Nanobody variants against a DUF503 domain-containing protein

The target was a DUF503 domain-containing protein, with the sequence: MRMWRSYESPVFGILMLEIKVQGAKSLKDRRQVFRSLQTLLRKRWNVSVTDLGPSGSWSDLAMAVGIVGSSFDSVEDTLSDVMRFLNMKEELSEFSIVRMKREVEKYDVF

The starting nanobody and first template, numbered sequentially along the chain, was: EVQLAESGGGLVEPGGSLRLSCAASGRISSFLYMGWGRQAPGKQRELVATIFSDGETNYVDSVKGRFTISRDNAKNTVYLQMNSLKPEDTAVYYCNAFPLIGGSIAERSWGQGTQVTVSS

The predicted pose of the binder on its target:
């Protein structure tokens, strides 16, 4: 008798960031920082990156990074690597991270 | 709220060593990371060293090989061992953390600072 294997359950991870853009003088400056970070993150990881929209200030940037995987460990490791990379970019004094939200959740298969 | 208390600053000659400590207290469940920043007179605060929950570390280039960040999880305390100190290391050193408070959200907190002065 052949036993059927069950599929792996998908795991979704999200990292949300509130960032103060150093020396921003316009909403264009904010968008440029966002697009730079988006490009750098997607170059290094298979992630989705989005701008969370206007906040009323050109120096404030809110953004989200999302990933799907097949295990908690792999998703958490990737988000940790992203956080470490962003900390490195923050050390170059282009921006300051003031708030983060990190969530990882497992979903049922079919 | 999270409270960060720095200690260990002082006056030291070039080439000397100091060890900074930062104790975290208050309502806290875990950390995303902790670290040290510094601010020299007339300059913006810069990050210096960071330690992550898994023990990985980041350093600004100017301190690599001279400074070592470490953590004592039992005491919620982070240390900065500063060796081969130079006059340009003179600054107020601030502890910082992204602590988790009541869930998944973390806001960066800074301590009050401790003065490090390197002069001959």
């Amino acid at each position: 008798m052949r036993m059927w294997r069950s599929y792996e359950s998908p795991v979704f991870g999200i990292l949300m960031l509130e960032i103060k853009v150093q020396g921003a003088k316009s909403l264009k400056d904010r968008r440029q920082v966002f697009r730079s970070l988006q490009t750098l993150l997607r170059k290094r990881w298979n992630v989705s990156v989005t701008d969370l929209g206007p906040s009323g200030s050109w120096s404030d940037l809110a953004m989200a990074v999302g990933i799907v995987g097949s295990s908690f460990d792999s998703v958490e490791d990737t988000l940790s690597d992203v956080m470490r990379f962003l900390n490195m970019k923050e050390e170059l004094s282009e921006f300051s991270i003031v708030r983060m939200k990190r969530e990882v959740e497992k979903y049922d298969v079919f | 709220e999270v409270q960060l208390a720095e200690s260990g600053g002082g006056l030291v000659e070039p080439g000397g060593s100091l060890r900074l400590s930062c104790a975290a207290s208050g309502r806290i469940s875990s950390f995303l990371y902790m670290g040290w920043g510094r601010q020299a007179p007339g300059k913006q605060r810069e990050l210096v060293a960071t330690i992550f929950s898994d023990g990985e570390t980041n350093y600004v280039d100017s301190v690599k090989g001279r400074f070592t960040i470490s953590r004592d999880n039992a005491k919620n305390t982070v240390y900065l061992q500063m060796n081969s100190l130079k006059p340009e290391d003179t600054a107020v050193y601030y502890c910082n953390a992204f602590p988790l408070i009541g869930g998944s959200i973390a806001e960066r907190s800074w301590g009050q600072g401790t003065q490090v002065t390197v002069s001959s």

All structures and binding effects described here were predicted by computation, and none was measured in a laboratory.

1. The predicted effect of E107S, in CDR3, on binding was strongly detrimental. In the template, the binder's Glu107 lay against Arg99 on a target strand and formed a salt bridge with it. Serine is short and uncharged and could not replace that pairing. The variant could not be placed reliably on the target, so its contacts were unknown, but the result suggested that the acidic side chain helped hold CDR3 in position. Glu107 was retained.

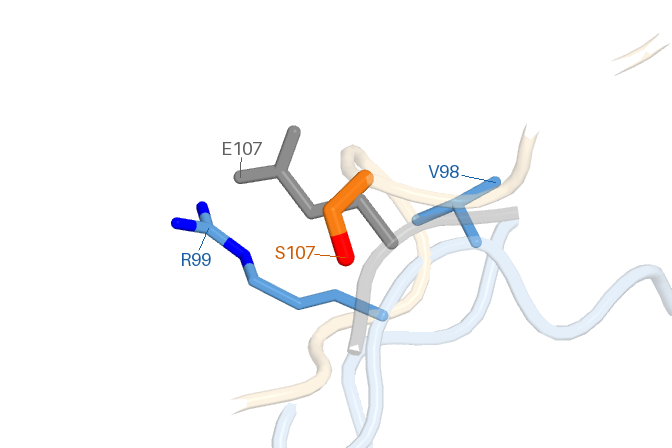
E107S beside target Val98 and Arg99, with the variant laid onto the earlier design's pose, the old side chain in gray, the new one in orange and target residues in blue. The close-ups each come from a single predicted structure, whose polar contacts are dashed; the description keeps to bonds found in a majority of the models.

2. Swapped into the template together, Y33L in CDR1 and P99A in CDR3 greatly boosted predicted binding. The binder's Tyr33 had rested against target Met100, whereas Leu33 only grazed Met100 and Asn87. Binder position 99 made no lasting contact as either proline or alanine. The new contacts appeared in the framework, where Gln44 met target Ser93 and both Arg45 and Leu47 met target Leu92, while Leu47 left target Glu91. A smaller side chain at 33 or a freer backbone at 99 may have let the nanobody settle against this target loop, but their contributions could not be separated. This variant became the template.

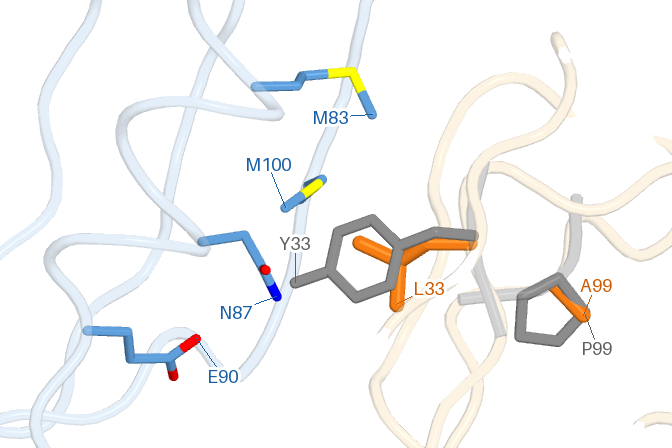
Y33L and P99A, shown with target Met83, Asn87, Glu90 and Met100.

3. The variant with F52Y in CDR2 and F98L in CDR3 was predicted to bind much worse. The binder's Phe52 had lain against Arg84 and Asn87 of the target helix. Tyr52 stayed there, touching Met83 and Arg84 and hydrogen bonding to Asn87. The binder's Phe98 had covered the target strand from Ile97 to Met100, but Leu98 made no persistent contact. Framework residues Arg45, Leu47 and Trp110 also lost target Leu92. The missing aromatic ring at 98 seemed the likelier cause, although the pair did not isolate it. Neither substitution was kept.

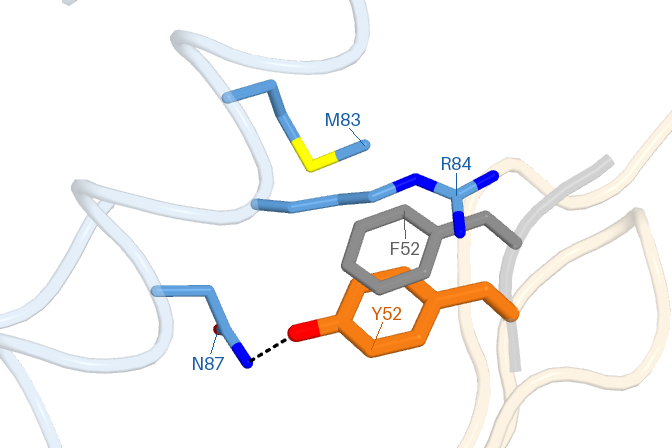
F52Y with target Met83, Arg84 and Asn87.

4. The computed binding outcome for D54N with N58Y, both in CDR2, was a large loss relative to the template. The binder's Asp54 had formed a salt bridge with target Arg84, which the neutral Asn54 merely touched. The binder's Asn58 had hydrogen bonded to target Asn87 and the backbone of Arg84, while the bulkier Tyr58 lay against target Glu91 and Leu92 instead. Binder Thr50 gained a hydrogen bond to Glu91, but Gln44, Arg45 and Leu47 lost their contacts with target Leu92 and Ser93. The pair appeared to trade well-matched polar bonds to the helix for a shifted, poorer fit. The template was unchanged.

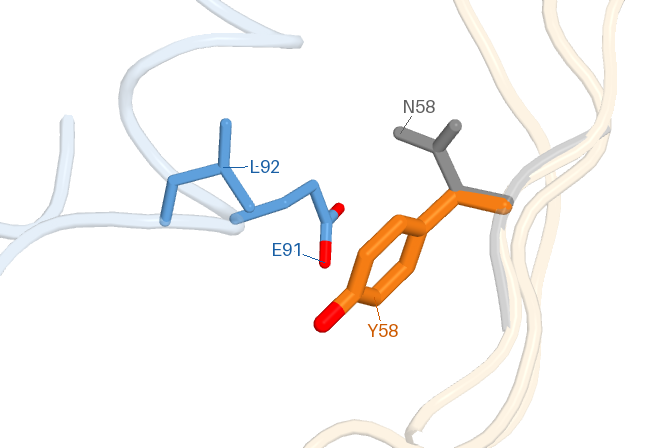
N58Y with target Glu91 and Leu92, the old binder laid onto the new pose.

5. E56I, in CDR2, was highly unfavorable for predicted binding. Both the binder's Glu56 and its replacement lay against target Arg84, so the local contact changed little. Farther away, binder Gln44 moved from target Ser93 to Gln22, and Arg45 and Leu47 came off target Leu92. A branched, hydrophobic side chain may have suited the charged arginine poorly and shifted the pose. Glu56 stayed.

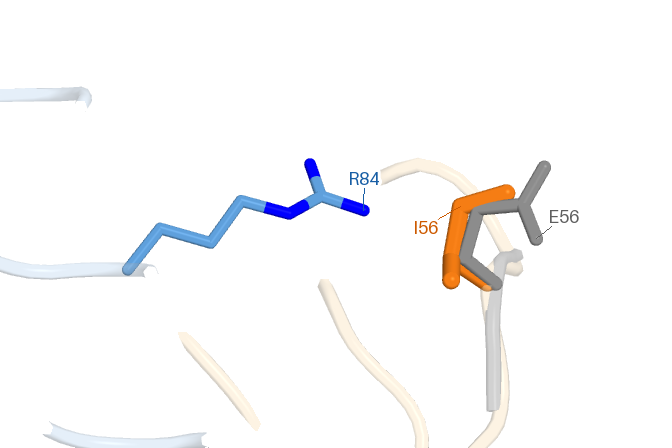
E56I next to target Arg84, with the old binder laid onto the new pose.

6. The modelled effect of D54S in CDR2 together with F98L in CDR3 was severely detrimental. No dependable pose emerged for this variant. Serine removed the charge that binder Asp54 had paired with target Arg84, and leucine removed the ring that had spanned target Ile97 to Met100. The pair plausibly weakened the hold on the helix and the strand at once, with the share of each unknown. Both substitutions were dropped.

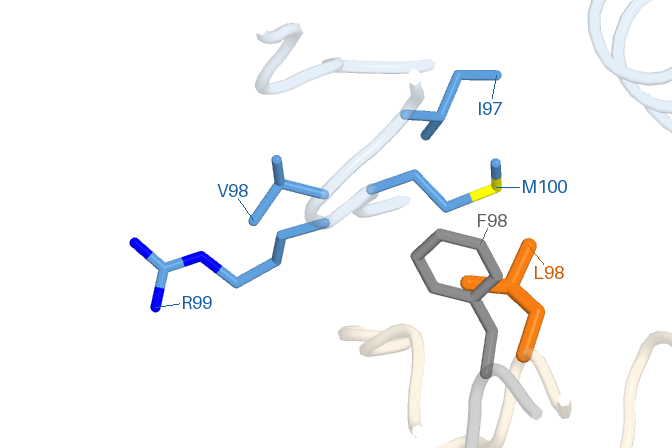
F98L with target Ile97, Val98, Arg99 and Met100.

7. Introduced into the template's CDR3, I105F and R108L sharply impaired predicted binding. The binder's Ile105 had rested against target Arg99 and Lys101. The binder's Arg108 had formed a salt bridge with target Glu90, hydrogen bonded to the backbone of Ile97, and both touched Val98 and paired with it backbone to backbone. Leucine offers neither the charge nor the side-chain hydrogen bond donors of arginine, and phenylalanine may have been too large at 105. The variant's placement was too uncertain to test either explanation, and it was discarded.

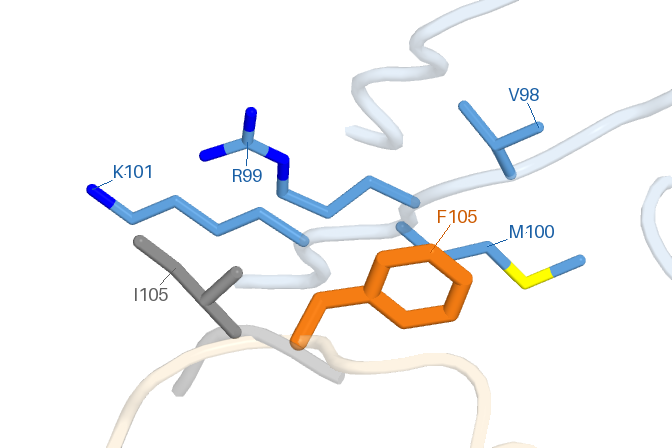
I105F with target Val98, Arg99, Met100 and Lys101, the variant laid onto the earlier design's pose.

8. The G103P variant, altered in CDR3, was expected to bind worse. Neither glycine nor proline at this binder position touched the target consistently, yet framework Gln44 lost target Ser93, and Arg45 and Trp110 lost target Leu92. Proline restricts the backbone far more than glycine, so it may have reshaped the loop just ahead of the segment that ran along the target strand. Gly103 was retained.

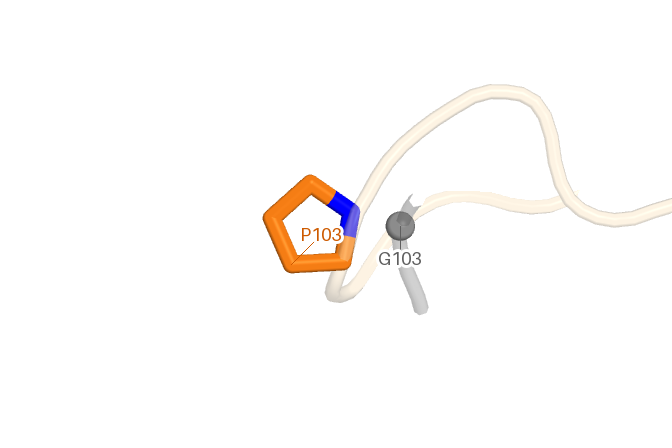
G103P, with no target residue close enough to be drawn.

9. Compared with the template, the predicted outcome for F98L with I105L, both in CDR3, was a heavy loss of binding. The broad contact of binder Phe98 with target Ile97 to Met100 shrank to a glancing one between Leu98 and Met100. Binder Leu105 only brushed target Arg99, Met100 and Lys101, where Ile105 had sat firmly against Arg99 and Lys101. Framework Leu47 also lost target Leu92. Both substitutions preserved hydrophobic character, which suggested that side-chain shape mattered along this strand. Neither was carried forward.

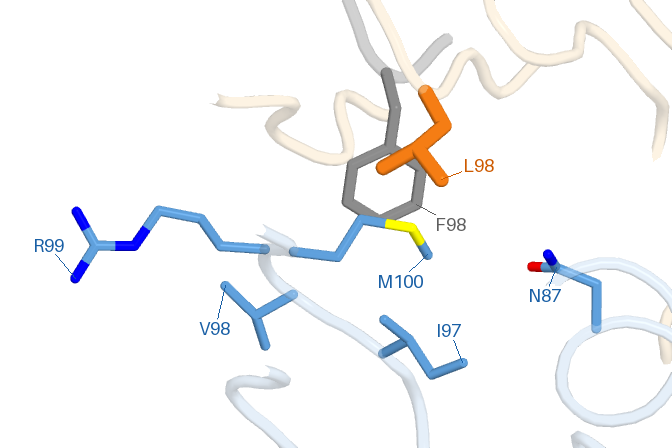
F98L with target Asn87, Ile97, Val98, Arg99 and Met100.

10. F98M, alone in CDR3, was unfavorable for computed binding. The binder's Met98 kept the contact with target Met100 but gave up Ile97, Val98 and Arg99, and framework Gln44 lost target Ser93. This variant isolated position 98 and indicated that a slender, flexible chain could not cover the strand as a flat phenyl ring did, consistent with the weak contacts of Leu98. Phe98 remained in the template.

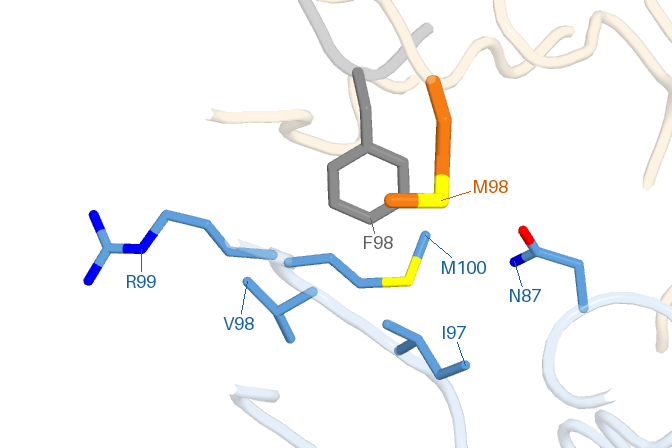
F98M with target Asn87, Ile97, Val98, Arg99 and Met100.

11. The effect of A106M, in CDR3, on predicted binding was detrimental. The binder's Ala106 had formed a backbone-to-backbone hydrogen bond with target Met100. Met106 preserved that bond and also reached Met83 on the target helix. The contacts therefore did not explain the loss, though the longer side chain may have been awkward to accommodate between strand and helix. Ala106 was kept.

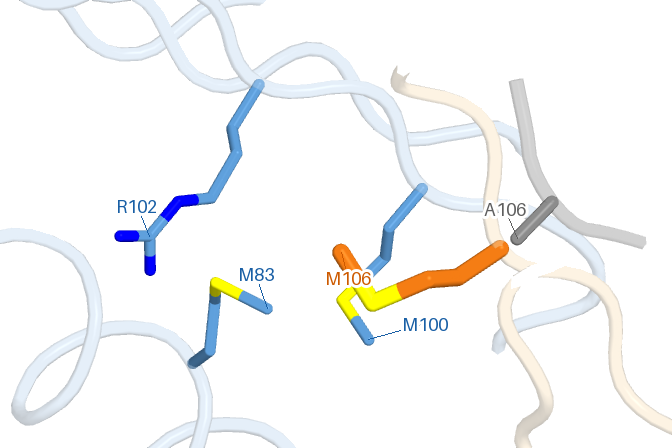
A106M with target Met83, Met100 and Arg102.

12. Placed together in the template, L32M in CDR1 and S104Y in CDR3 greatly impaired modelled binding. The binder's Met32 touched target Met100, as Leu32 had. The binder's Ser104 had lain against target Lys101, whereas Tyr104 made a backbone hydrogen bond with target Arg102, a bond that serine had also made in the starting design. These modest differences did not account for so large a decline, and neither substitution could be singled out. The template was unchanged.

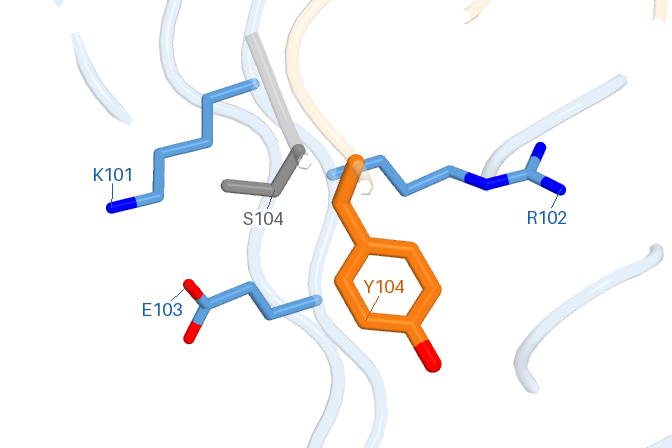
S104Y with target Lys101, Arg102 and Glu103.

13. The variant with L32F in CDR1 and E56S in CDR2 was predicted to bind about as well as the template. The binder's Phe32 kept the contact of Leu32 with target Met100 and extended to Met83 and Arg84 on the helix. The binder's Ser56 hardly reached target Arg84, against which Glu56 had rested. A gain at one site may have offset a loss at the other, or both may have mattered little. Read alongside E56I, this suggested that a small polar residue at 56 was easier to tolerate than a branched hydrophobic one. The pair was not adopted.

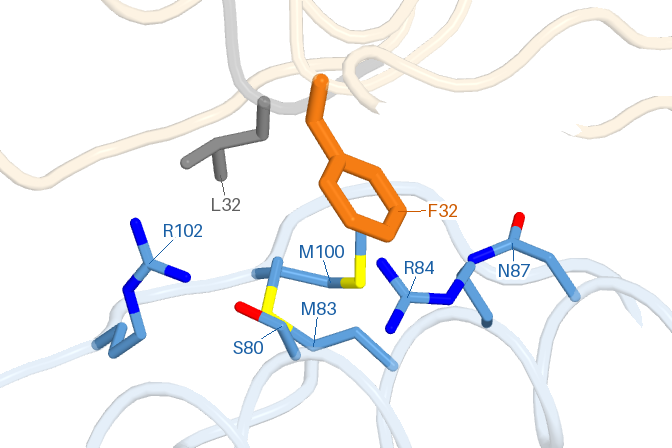
L32F with target Ser80, Met83, Arg84, Asn87, Met100 and Arg102.

14. Against the template, the expected binding outcome for A106W with R108W, both in CDR3, was a large loss. The variant had no trustworthy pose. Both binder positions had paired with the backbone of the target strand, Ala106 at Met100 and Arg108 at Val98, and bulky indole rings may have obstructed that close approach. Tryptophan also could not reproduce the salt bridge from Arg108 to target Glu90. Both substitutions were set aside.

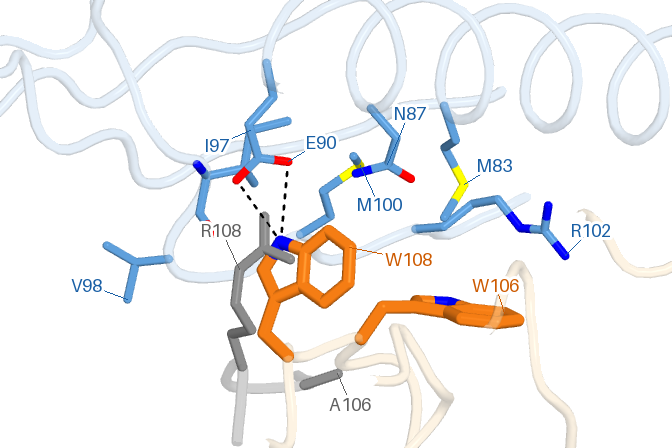
R108W and A106W with target Met83, Asn87, Glu90, Ile97, Val98, Met100 and Arg102.

15. A106G, in CDR3, was very unfavorable for predicted binding. Glycine could in principle have made the same backbone hydrogen bond to target Met100 as binder Ala106, but no reliable complex was obtained. Removing the methyl group may have left the segment too flexible to hold a strand-like shape. Together with A106M, this pointed to a position that needed a small side chain, with glycine too little and methionine too much. Ala106 stayed.

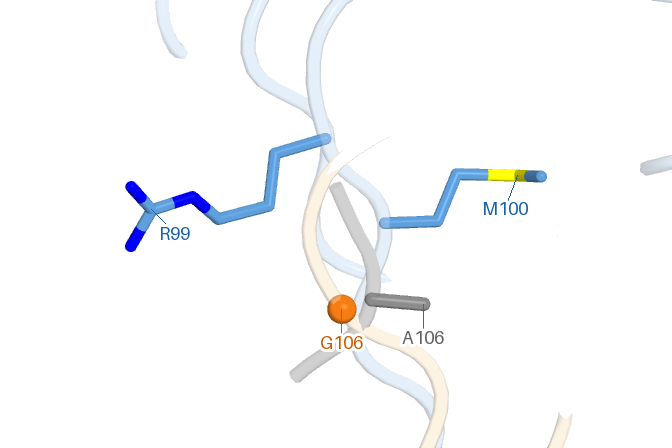
A106G with target Arg99 and Met100.

16. The computed effect of F98W, in CDR3, on binding was strongly detrimental. The fit of binder Phe98 over target Ile97 to Met100 gave way to a complex that could not be modelled with confidence. Aromatic character alone was apparently insufficient, and the larger indole may not have fitted the available space. With the leucine and methionine variants, this suggested a site closely matched to the size and shape of phenylalanine, which was retained.

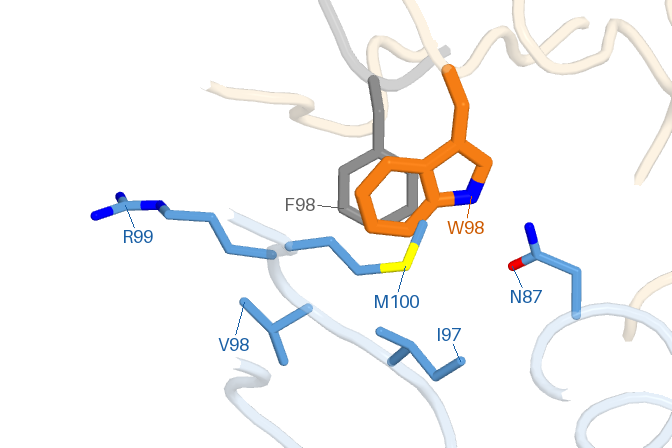
F98W with target Asn87, Ile97, Val98, Arg99 and Met100.

17. Swapped into the template, S30G in CDR1 boosted predicted binding. Neither the binder's Ser30 nor Gly30 made a lasting contact with the target, so direct contacts did not explain the gain. Glycine permits backbone angles that serine disfavors and may have eased the loop carrying Leu32 and Leu33 toward target Met83 and Met100. This variant became the template.

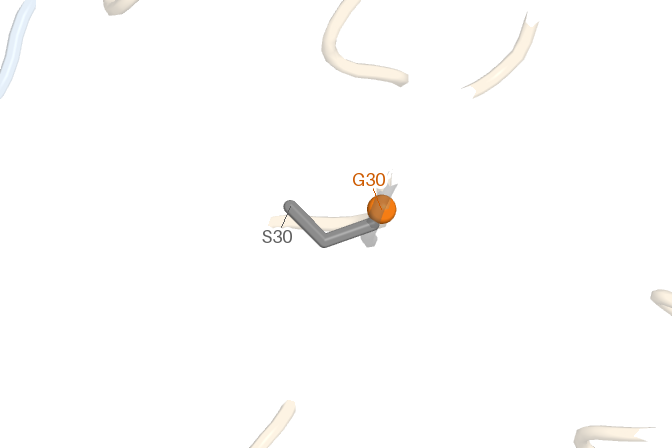
S30G, with no target residue near enough to be drawn.

The best design carried S30G, Y33L and P99A. It had a confidently modelled interface and was predicted to bind far better than the starting nanobody. Its sequence was: EVQLAESGGGLVEPGGSLRLSCAASGRISGFLLMGWGRQAPGKQRELVATIFSDGETNYVDSVKGRFTISRDNAKNTVYLQMNSLKPEDTAVYYCNAFALIGGSIAERSWGQGTQVTVSS

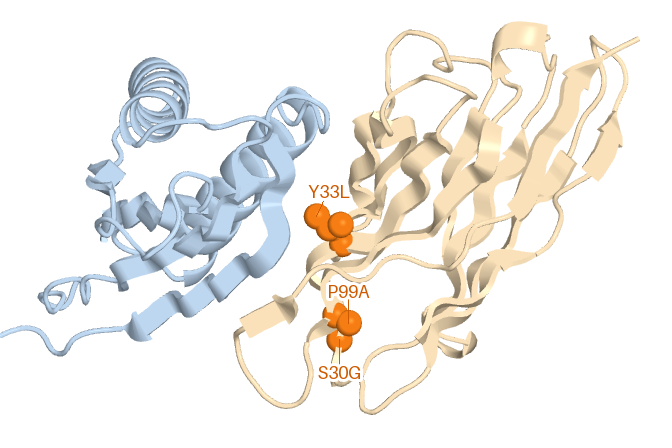
The whole final complex, with the target in pale blue, the binder in pale orange and the side chains that differ from the start as orange spheres.

The predictions favored a binder that held the target's strand, helix and intervening loop together. Along the strand from Ile97 to Glu103, they favored CDR3 backbone pairing through Ser104, Ala106 and Arg108, with phenylalanine at 98, alanine at 106 and an acidic Glu107 facing target Arg99. Ile105 and the basic Arg108, which paired with target Glu90, also appeared worth keeping, although they were changed only in pairs.

On the helix, the favored arrangement placed binder Asp54 and Glu56 by target Arg84, Phe52 against Arg84 and Asn87, and the small polar Thr50 and Asn58 in hydrogen bonds with Asn87. Of these, only Glu56 was tested alone. Binder Leu32 and Leu33 supplied hydrophobic contact with target Met100, and Leu32 also with Met83. Framework Gln44, Arg45, Leu47 and Trp110 covered target Leu92 and Ser93, and several poorer variants lost part of that contact.

The predictions argued against removing the salt bridges, replacing Phe98, enlarging or removing the side chain at 106, and placing isoleucine at 56 or proline at 103. Additional contacts did not guarantee a gain. The substitutions they favored all made side chains smaller, at positions with little or no direct target contact afterward, and left the central interactions intact.